# Mutating a minibinder against a ketosteroid isomerase-like protein

The target is a ketosteroid isomerase-like protein from Pseudonocardiaceae.

Target sequence: MERIGHVGLRTDIRDENTRPLSTFELVQSLLARLGAQDAEGLTRLFAPQVEWRATDPTSSRWRCGVRTRREIESFFLATFSALGLEGLTVRRLLVDGEDAVVLGTARWRTVATTAVHEADFVLSVSVHRGVVDEYWLMQETVDPPSGSEPVRMR

Starting binder: MKIRNAEPDDPDVELLVAIEASASSDRVLVVRLYKDGRLRIYDARREDVRYDGNRVTIAGEAQ

Predicted structure:
Amino acid sequence: MERIGHVGLRTDIRDENTRPLSTFELVQSLLARLGAQDAEGLTRLFAPQVEWRATDPTSSRWRCGVRTRREIESFFLATFSALGLEGLTVRRLLVDGEDAVVLGTARWRTVATTAVHEADFVLSVSVHRGVVDEYWLMQETVDPPSGSEPVRMR
Amino acid sequence: MKIRNAEPDDPDVELLVAIEASASSDRVLVVRLYKDGRLRIYDARREDVRYDGNRVTIAGEAQ
């Protein structure tokens, strides 16, 4: 039973009239925009301030803190300028109320070297009022080149 | 869904997280991010997982 399809400029025709996107719909949008490498579109899915915990795929560093939309956009822009996302496979999607967890694999190409690697990841998000306000990305990163170590010592 | 950030259980682990979904209440996903960048996911039975404050103990994983 829908109610509010009569609000001027807003389109609200899904299963919910004027309701914000469900957690499932928001995660689907997030994954689609990741696959499209759409940093600006990704940013619009987030709250103005987000509890952010993420592996930085360019530095292998775990980074935590509250981030603004501008900082989140900068993160995605920097990521996609350093790494091309060639593929994104979702192996498991868990949705439970306002929370969602994605288990998957990303196929990255390092722009500087053209090297390709696959990285398993776990993405956890919390959604309130139609936007993501908590983002946790644990992603396997490219190891430093171990070929620079003296192999004859092994 | 419950997401618990636990005290790392190994000096090589940067981050240890336990994830419980209501829909799969008999399973707990135990995720480890290692300092060298490896990610390992262990799918545990809830009965094998114990919580004590920020500590998580997983029976059977140490076999």

Every structure here is a model, and every verdict on binding is a prediction drawn from the modeled interface, not a measurement.

## 1. L33M+R38Q

The starting binder is our baseline. Its L33, in strand 3, grazes target T55, W62 and Q139, while its R38, in strand 4, grazes target E140. Is predicted binding preserved, improved or reduced following L33M+R38Q?

It is roughly preserved, and the baseline stays. M33 packs on target W62 and Q38 still grazes E140, but binder N5 leaves target W136. The gain and loss may cancel.

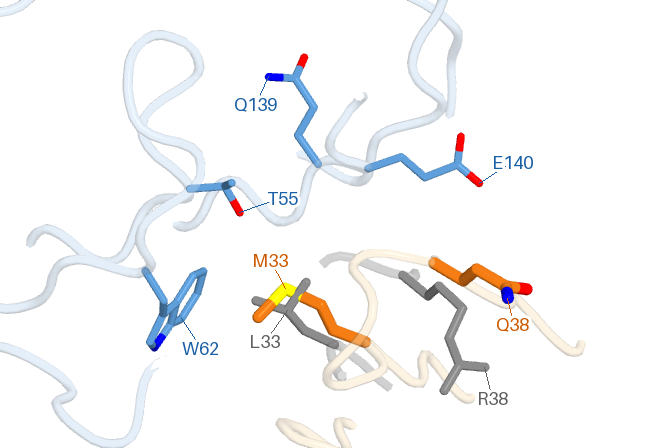
L33M+R38Q near target T55, W62, Q139 and E140, with old side chains gray, new ones orange and target residues blue. Throughout, dashed lines are the polar contacts of just the one model drawn; the description keeps to bonds found in a majority of the models.

## 2. E14M+A21P

Binder E14, in strand 2, brushes target W62, and loop residue A21 brushes target L94 and D96. Does the E14M+A21P variant lose predicted affinity?

No, it gains, and becomes the baseline. M14 only skims target V151, while P21 packs against L94. Proline may stiffen the loop while offering a nonpolar face, though either mutation could be responsible.

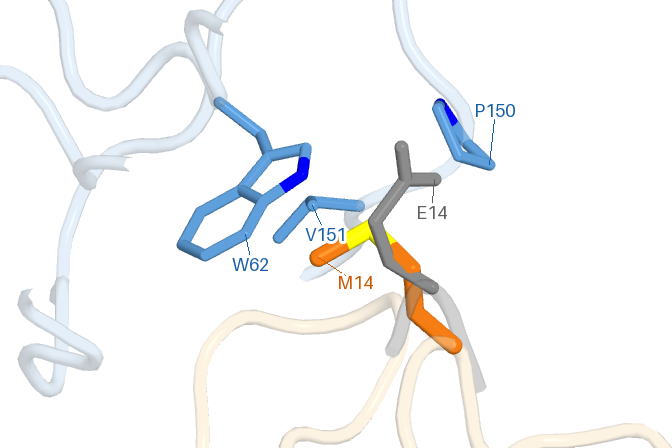
E14M with target W62, P150 and V151.

## 3. R38Y+D43L

In binder strand 4, R38 lightly touches target E140, and D43 forms a salt bridge with target R92. Where does R38Y+D43L stand relative to the baseline in predicted binding?

Far behind, with no reliable pose to inspect. Leucine cannot pair with arginine's charge, which is a plausible cause, but the bulky tyrosine may also contribute.

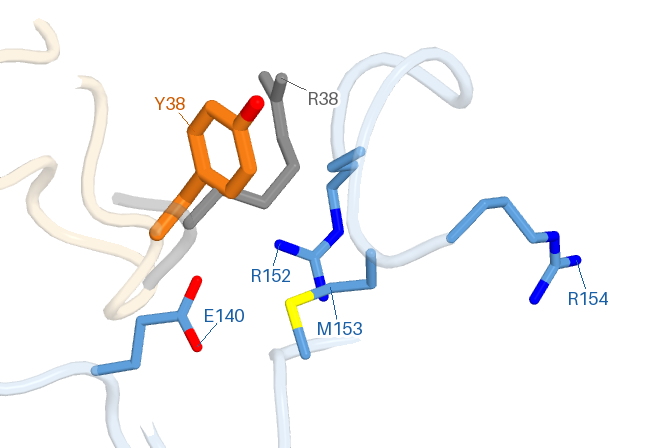
R38Y with target E140, R152, M153 and R154.

## 4. M1N+R40H

The binder's terminal M1 lies against target L94, D96, D99, A100 and V101, with a backbone hydrogen bond to D96. Its R40, in strand 4, pairs with target E140. What consequence does M1N+R40H have for modeled binding?

It becomes weaker, and the pose is uncertain. Asparagine offers less nonpolar surface and histidine is mostly uncharged, but we cannot tell whether either difference is the cause.

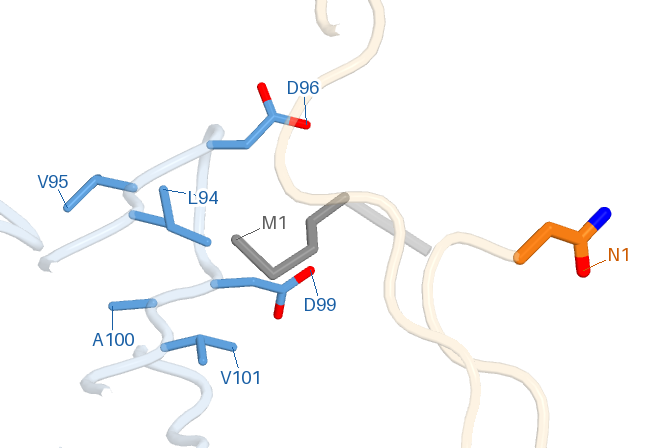
M1N, laid onto the earlier design's pose, with target L94, D96, D99, A100 and V101.

## 5. D36S

Binder D36 sits in a loop, just within reach of target T141 and P144. Does D36S preserve, improve or reduce predicted binding?

It leaves it about the same, so the baseline stands. S36 has no lasting target contact, and the salt bridge from binder R40 to target E140 disappears. Apparently neither the aspartate nor that bridge is essential.

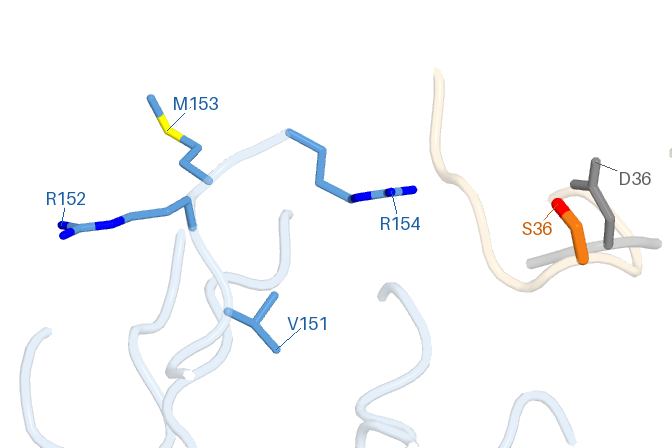
D36S with target V151, R152, M153 and R154.

## 6. V17I+K35R

Binder V17, in strand 2, packs on target W136 and M138, while loop residue K35 grazes target V151. Is V17I+K35R expected to lose affinity?

Yes, affinity is predicted to fall. Both mutations look conservative, yet no dependable pose emerges, so contacts cannot explain the result.

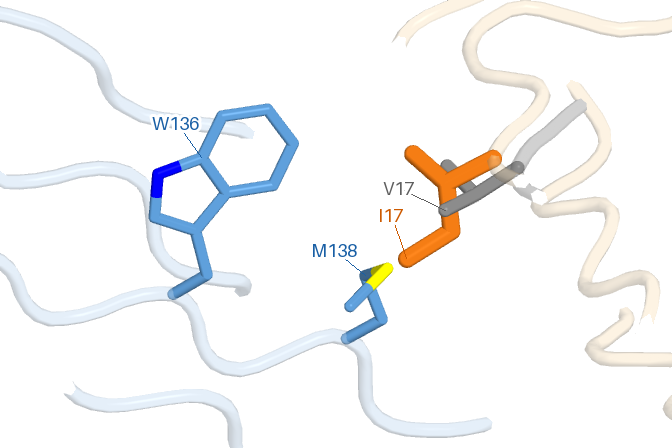
V17I with target W136 and M138.

## 7. N5I+L16V

Binder N5, in strand 1, rests on target W136, whereas L16, in strand 2, has no consistent target contact. Where would you place N5I+L16V against the baseline?

Behind it in predicted binding, and without a trustworthy pose. Isoleucine might seem a natural partner for tryptophan, but it gives up a polar group. With two mutations, the cause remains open.

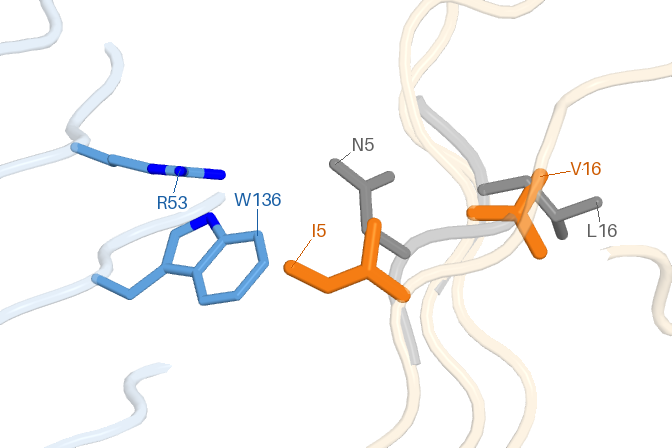
N5I+L16V with target R53 and W136.

## 8. N5M

Now only binder N5, the neighbor of target W136, changes. What does N5M do to predicted binding?

Binding becomes weaker, and the model again cannot place the binder with confidence. Two hydrophobic replacements have now accompanied a decline, suggesting that this position needs polarity.

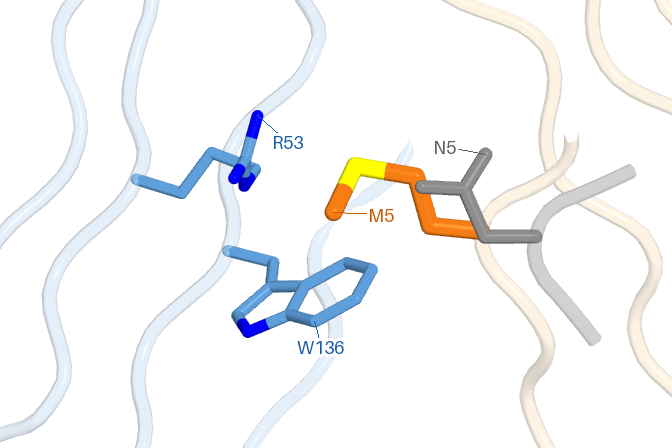
N5M with target R53 and W136.

## 9. N5E

The same asparagine beside target W136 becomes a glutamate. Is predicted binding preserved, improved or reduced following N5E?

It is greatly improved, giving a new baseline. E5 keeps the packing on W136 and adds a salt bridge to target R53 and a hydrogen bond to target W62. Binder M14 also settles on target S60. Glutamate probably fits because its methylenes can lie against the ring while its carboxylate reaches polar partners, which isoleucine and methionine cannot satisfy.

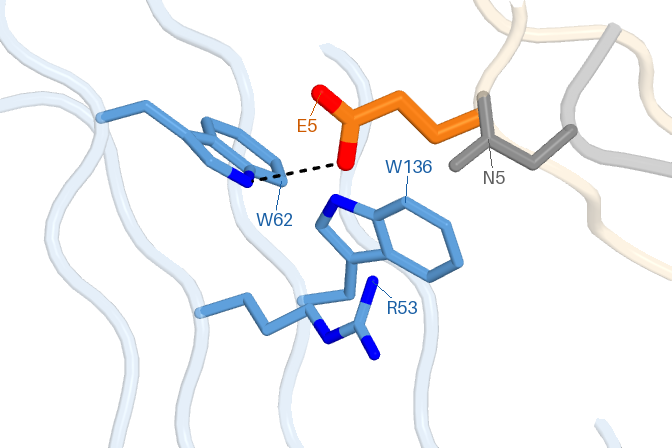
N5E with target R53, W62 and W136.

## 10. V31L+R38Q

Binder V31, in strand 3, packs on target V122 and M138, and binder R38 skims target E140. Does V31L+R38Q lose affinity in the prediction?

Yes, a great deal. Both new residues keep the old partners, so the contacts offer no explanation. Because R38Q was tolerated in design 1, suspicion falls on leucine's size and shape, though V31L is not tested alone.

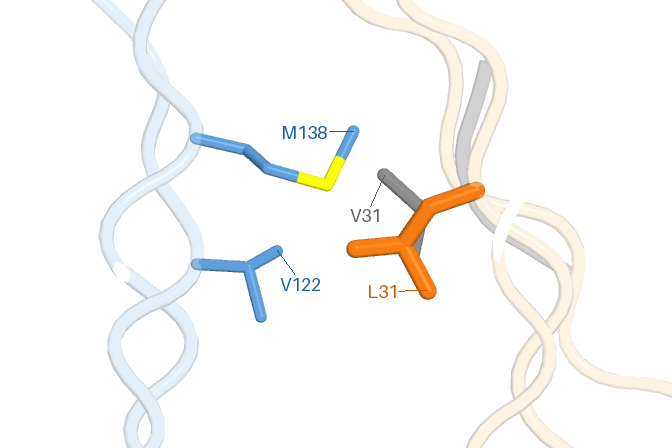
V31L with target V122 and M138.

## 11. V17M+P21N

Binder V17 lies against target W136 and M138, and binder P21 against target L94. Where does V17M+P21N stand in predicted binding?

About level with the baseline, which we keep. M17 retains both partners, while N21 only brushes target L94 and D96. Binder S22 gains hydrogen bonds to D96, perhaps offsetting the packing that binder M1 and L15 lose on target A100 and M138, respectively. Position 17 can evidently hold a longer side chain, so size alone is unlikely to explain design 6.

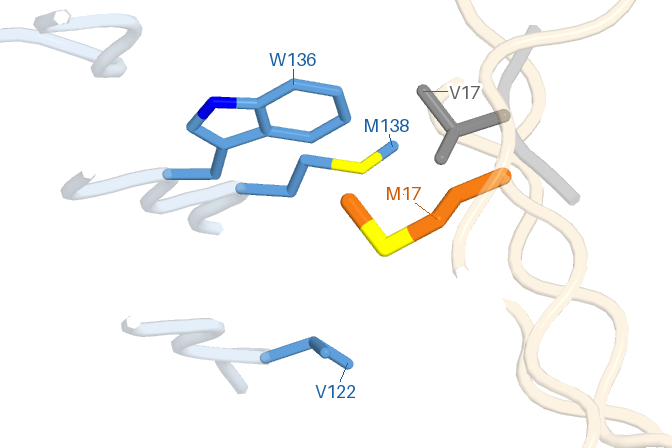
V17M with target V122, W136 and M138.

## 12. M1F+I3E

Binder M1 covers the target patch from L94 to V101, with backbone hydrogen bonds to D96 and D99. Binder I3, in strand 1, packs on target W136. What consequence does M1F+I3E have for predicted binding?

It becomes much weaker. F1 packs on target D99, V101 and S124 without those backbone bonds, and binder I19 leaves V101. E3 touches W136 and hydrogen-bonds to S124, but sits close to the negative charge of target E134. Repulsion is a likely cost, although phenylalanine may share the blame.

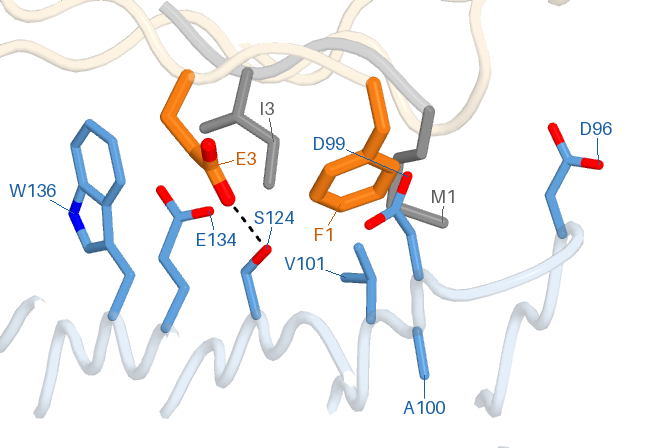
M1F+I3E with target D96, D99, V101, S124, E134 and W136.

## 13. D43E

Binder D43 forms the strand 4 salt bridge with target R92. Is modeled binding preserved, improved or reduced by D43E?

It is improved, and this becomes the baseline. E43 keeps the bridge, although binder M14 loses its packing on target S60 and binder V31 its packing on target M138. The extra methylene may let the charges meet more comfortably. With design 3, this suggests that the position favors an acid.

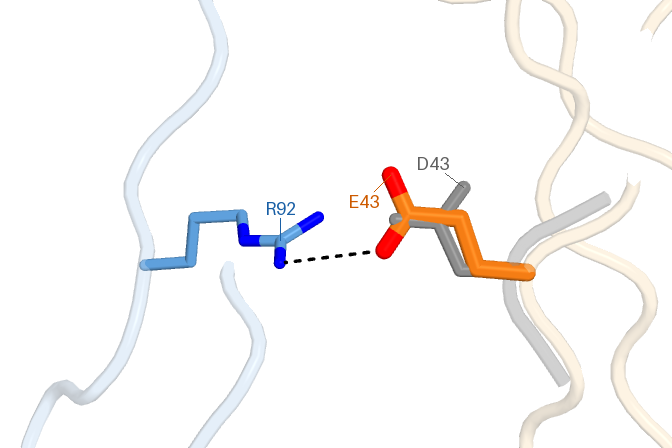
D43E with target R92.

## 14. L16V

Binder L16, with no steady hold on the target, now changes alone. Does L16V lose predicted affinity?

Yes, it does. V16 makes no steady contact either, but binder M14 loses a contact with target W62. The effect is probably indirect, perhaps through the binder's own packing, and may have contributed to design 7.

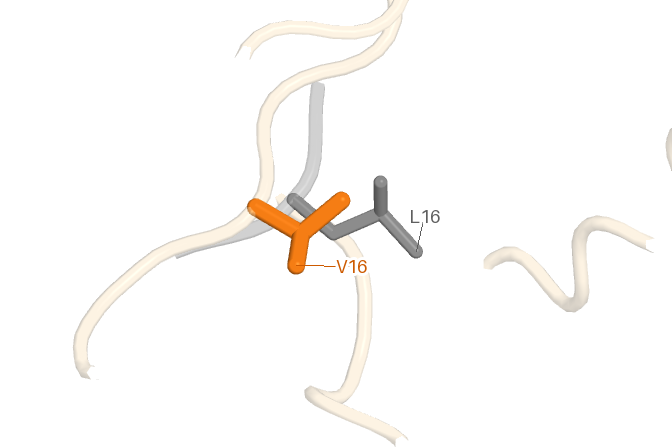
L16V, with no target residue close enough to be drawn.

## 15. M1Q+R38K

Binder M1 packs on target L94, D96, D99, A100 and V101, with a backbone hydrogen bond to D96, while binder R38 just reaches target E140. Where does M1Q+R38K stand relative to the baseline?

Ahead in predicted binding, so we carry it forward. Q1 has no stable target contact, K38 still grazes E140, and binder R40 loses its bridge to E140. Binder M14 moves from target W62 to P150, binder E5 regains its hydrogen bond to W62, and binder S22 packs on D96. These adjustments may explain the gain, but neither mutation can take the credit alone. Methionine's many contacts appear dispensable.

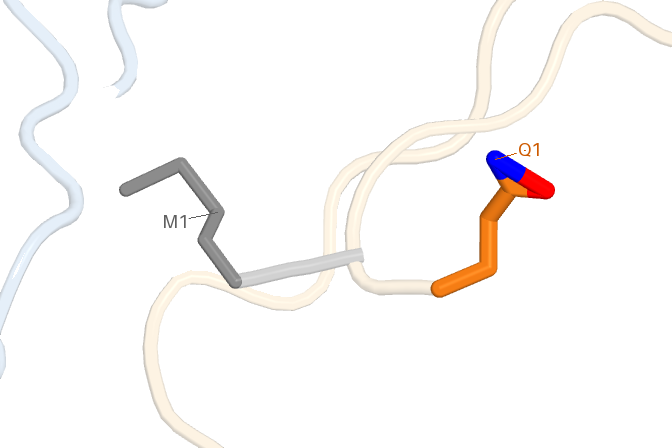
M1Q, with the old binder laid onto the new pose and no target residue close enough to be drawn.

## 16. S22R+V31M

Binder S22, in a loop, packs against target D96 and hydrogen-bonds to it. Binder V31 rests on target V122 and M138. What does S22R+V31M do to predicted binding?

It becomes far weaker, and the binder shifts. R22 touches D96 with neither a hydrogen bond nor a salt bridge, and M31 additionally reaches target W136. Binder P21 and L39 gain packing on target V101 and M138, respectively, but binder E5 leaves W136 and M14 leaves P150. As in design 10, a larger residue at 31 may crowd the interface, though arginine could also be responsible.

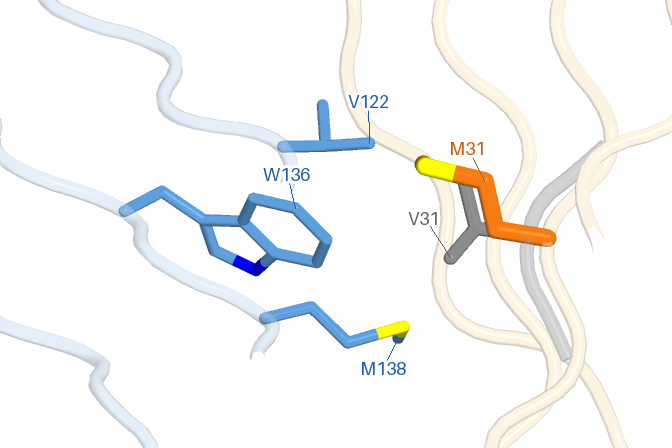
V31M, with the old binder laid onto the new pose, beside target V122, W136 and M138.

## What the target wants

Design 15 is the best overall, carrying M1Q+N5E+E14M+A21P+R38K+D43E. Its modeled interface is confident, and its predicted binding is far better than the starting binder's.

Final binder: QKIREAEPDDPDVMLLVAIEPSASSDRVLVVRLYKDGKLRIYEARREDVRYDGNRVTIAGEAQ

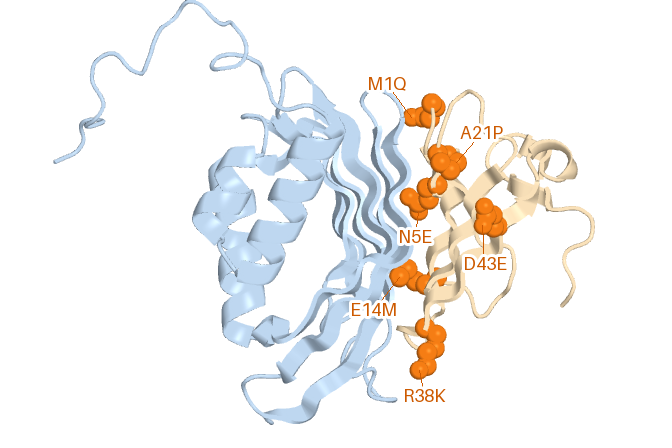
The final complex, with the target pale blue, the binder pale orange and side chains that differ from the start as orange spheres.

The predictions favor a nonpolar center. Binder I3, L15, V17, I19, V31 and I41 cover target W62, V101, V122, W136 and M138, with valine the safest choice at 31. Around them, binder P21 meets target L94, and binder M14 and K35 meet target P150.

The clearest predicted gains come from glutamates facing arginines: binder E5 at target R53, where it also engages W62 and W136, and binder E43 at target R92. Hydrogen bonds complete the modeled interface, from binder S22 and the A23 backbone to target D96, and from the backbones of binder G37 and L39 to target T141 and E140. L39 also packs on target D120, F121 and E140.

The predictions disfavor a hydrophobic residue at binder position 5 and valine at 16, even though 16 has no steady target contact. More tentatively, since these mutations came in pairs, they argue against enlarging 22 or 31, removing the acid at 43, or placing an acid at 3 beside target E134.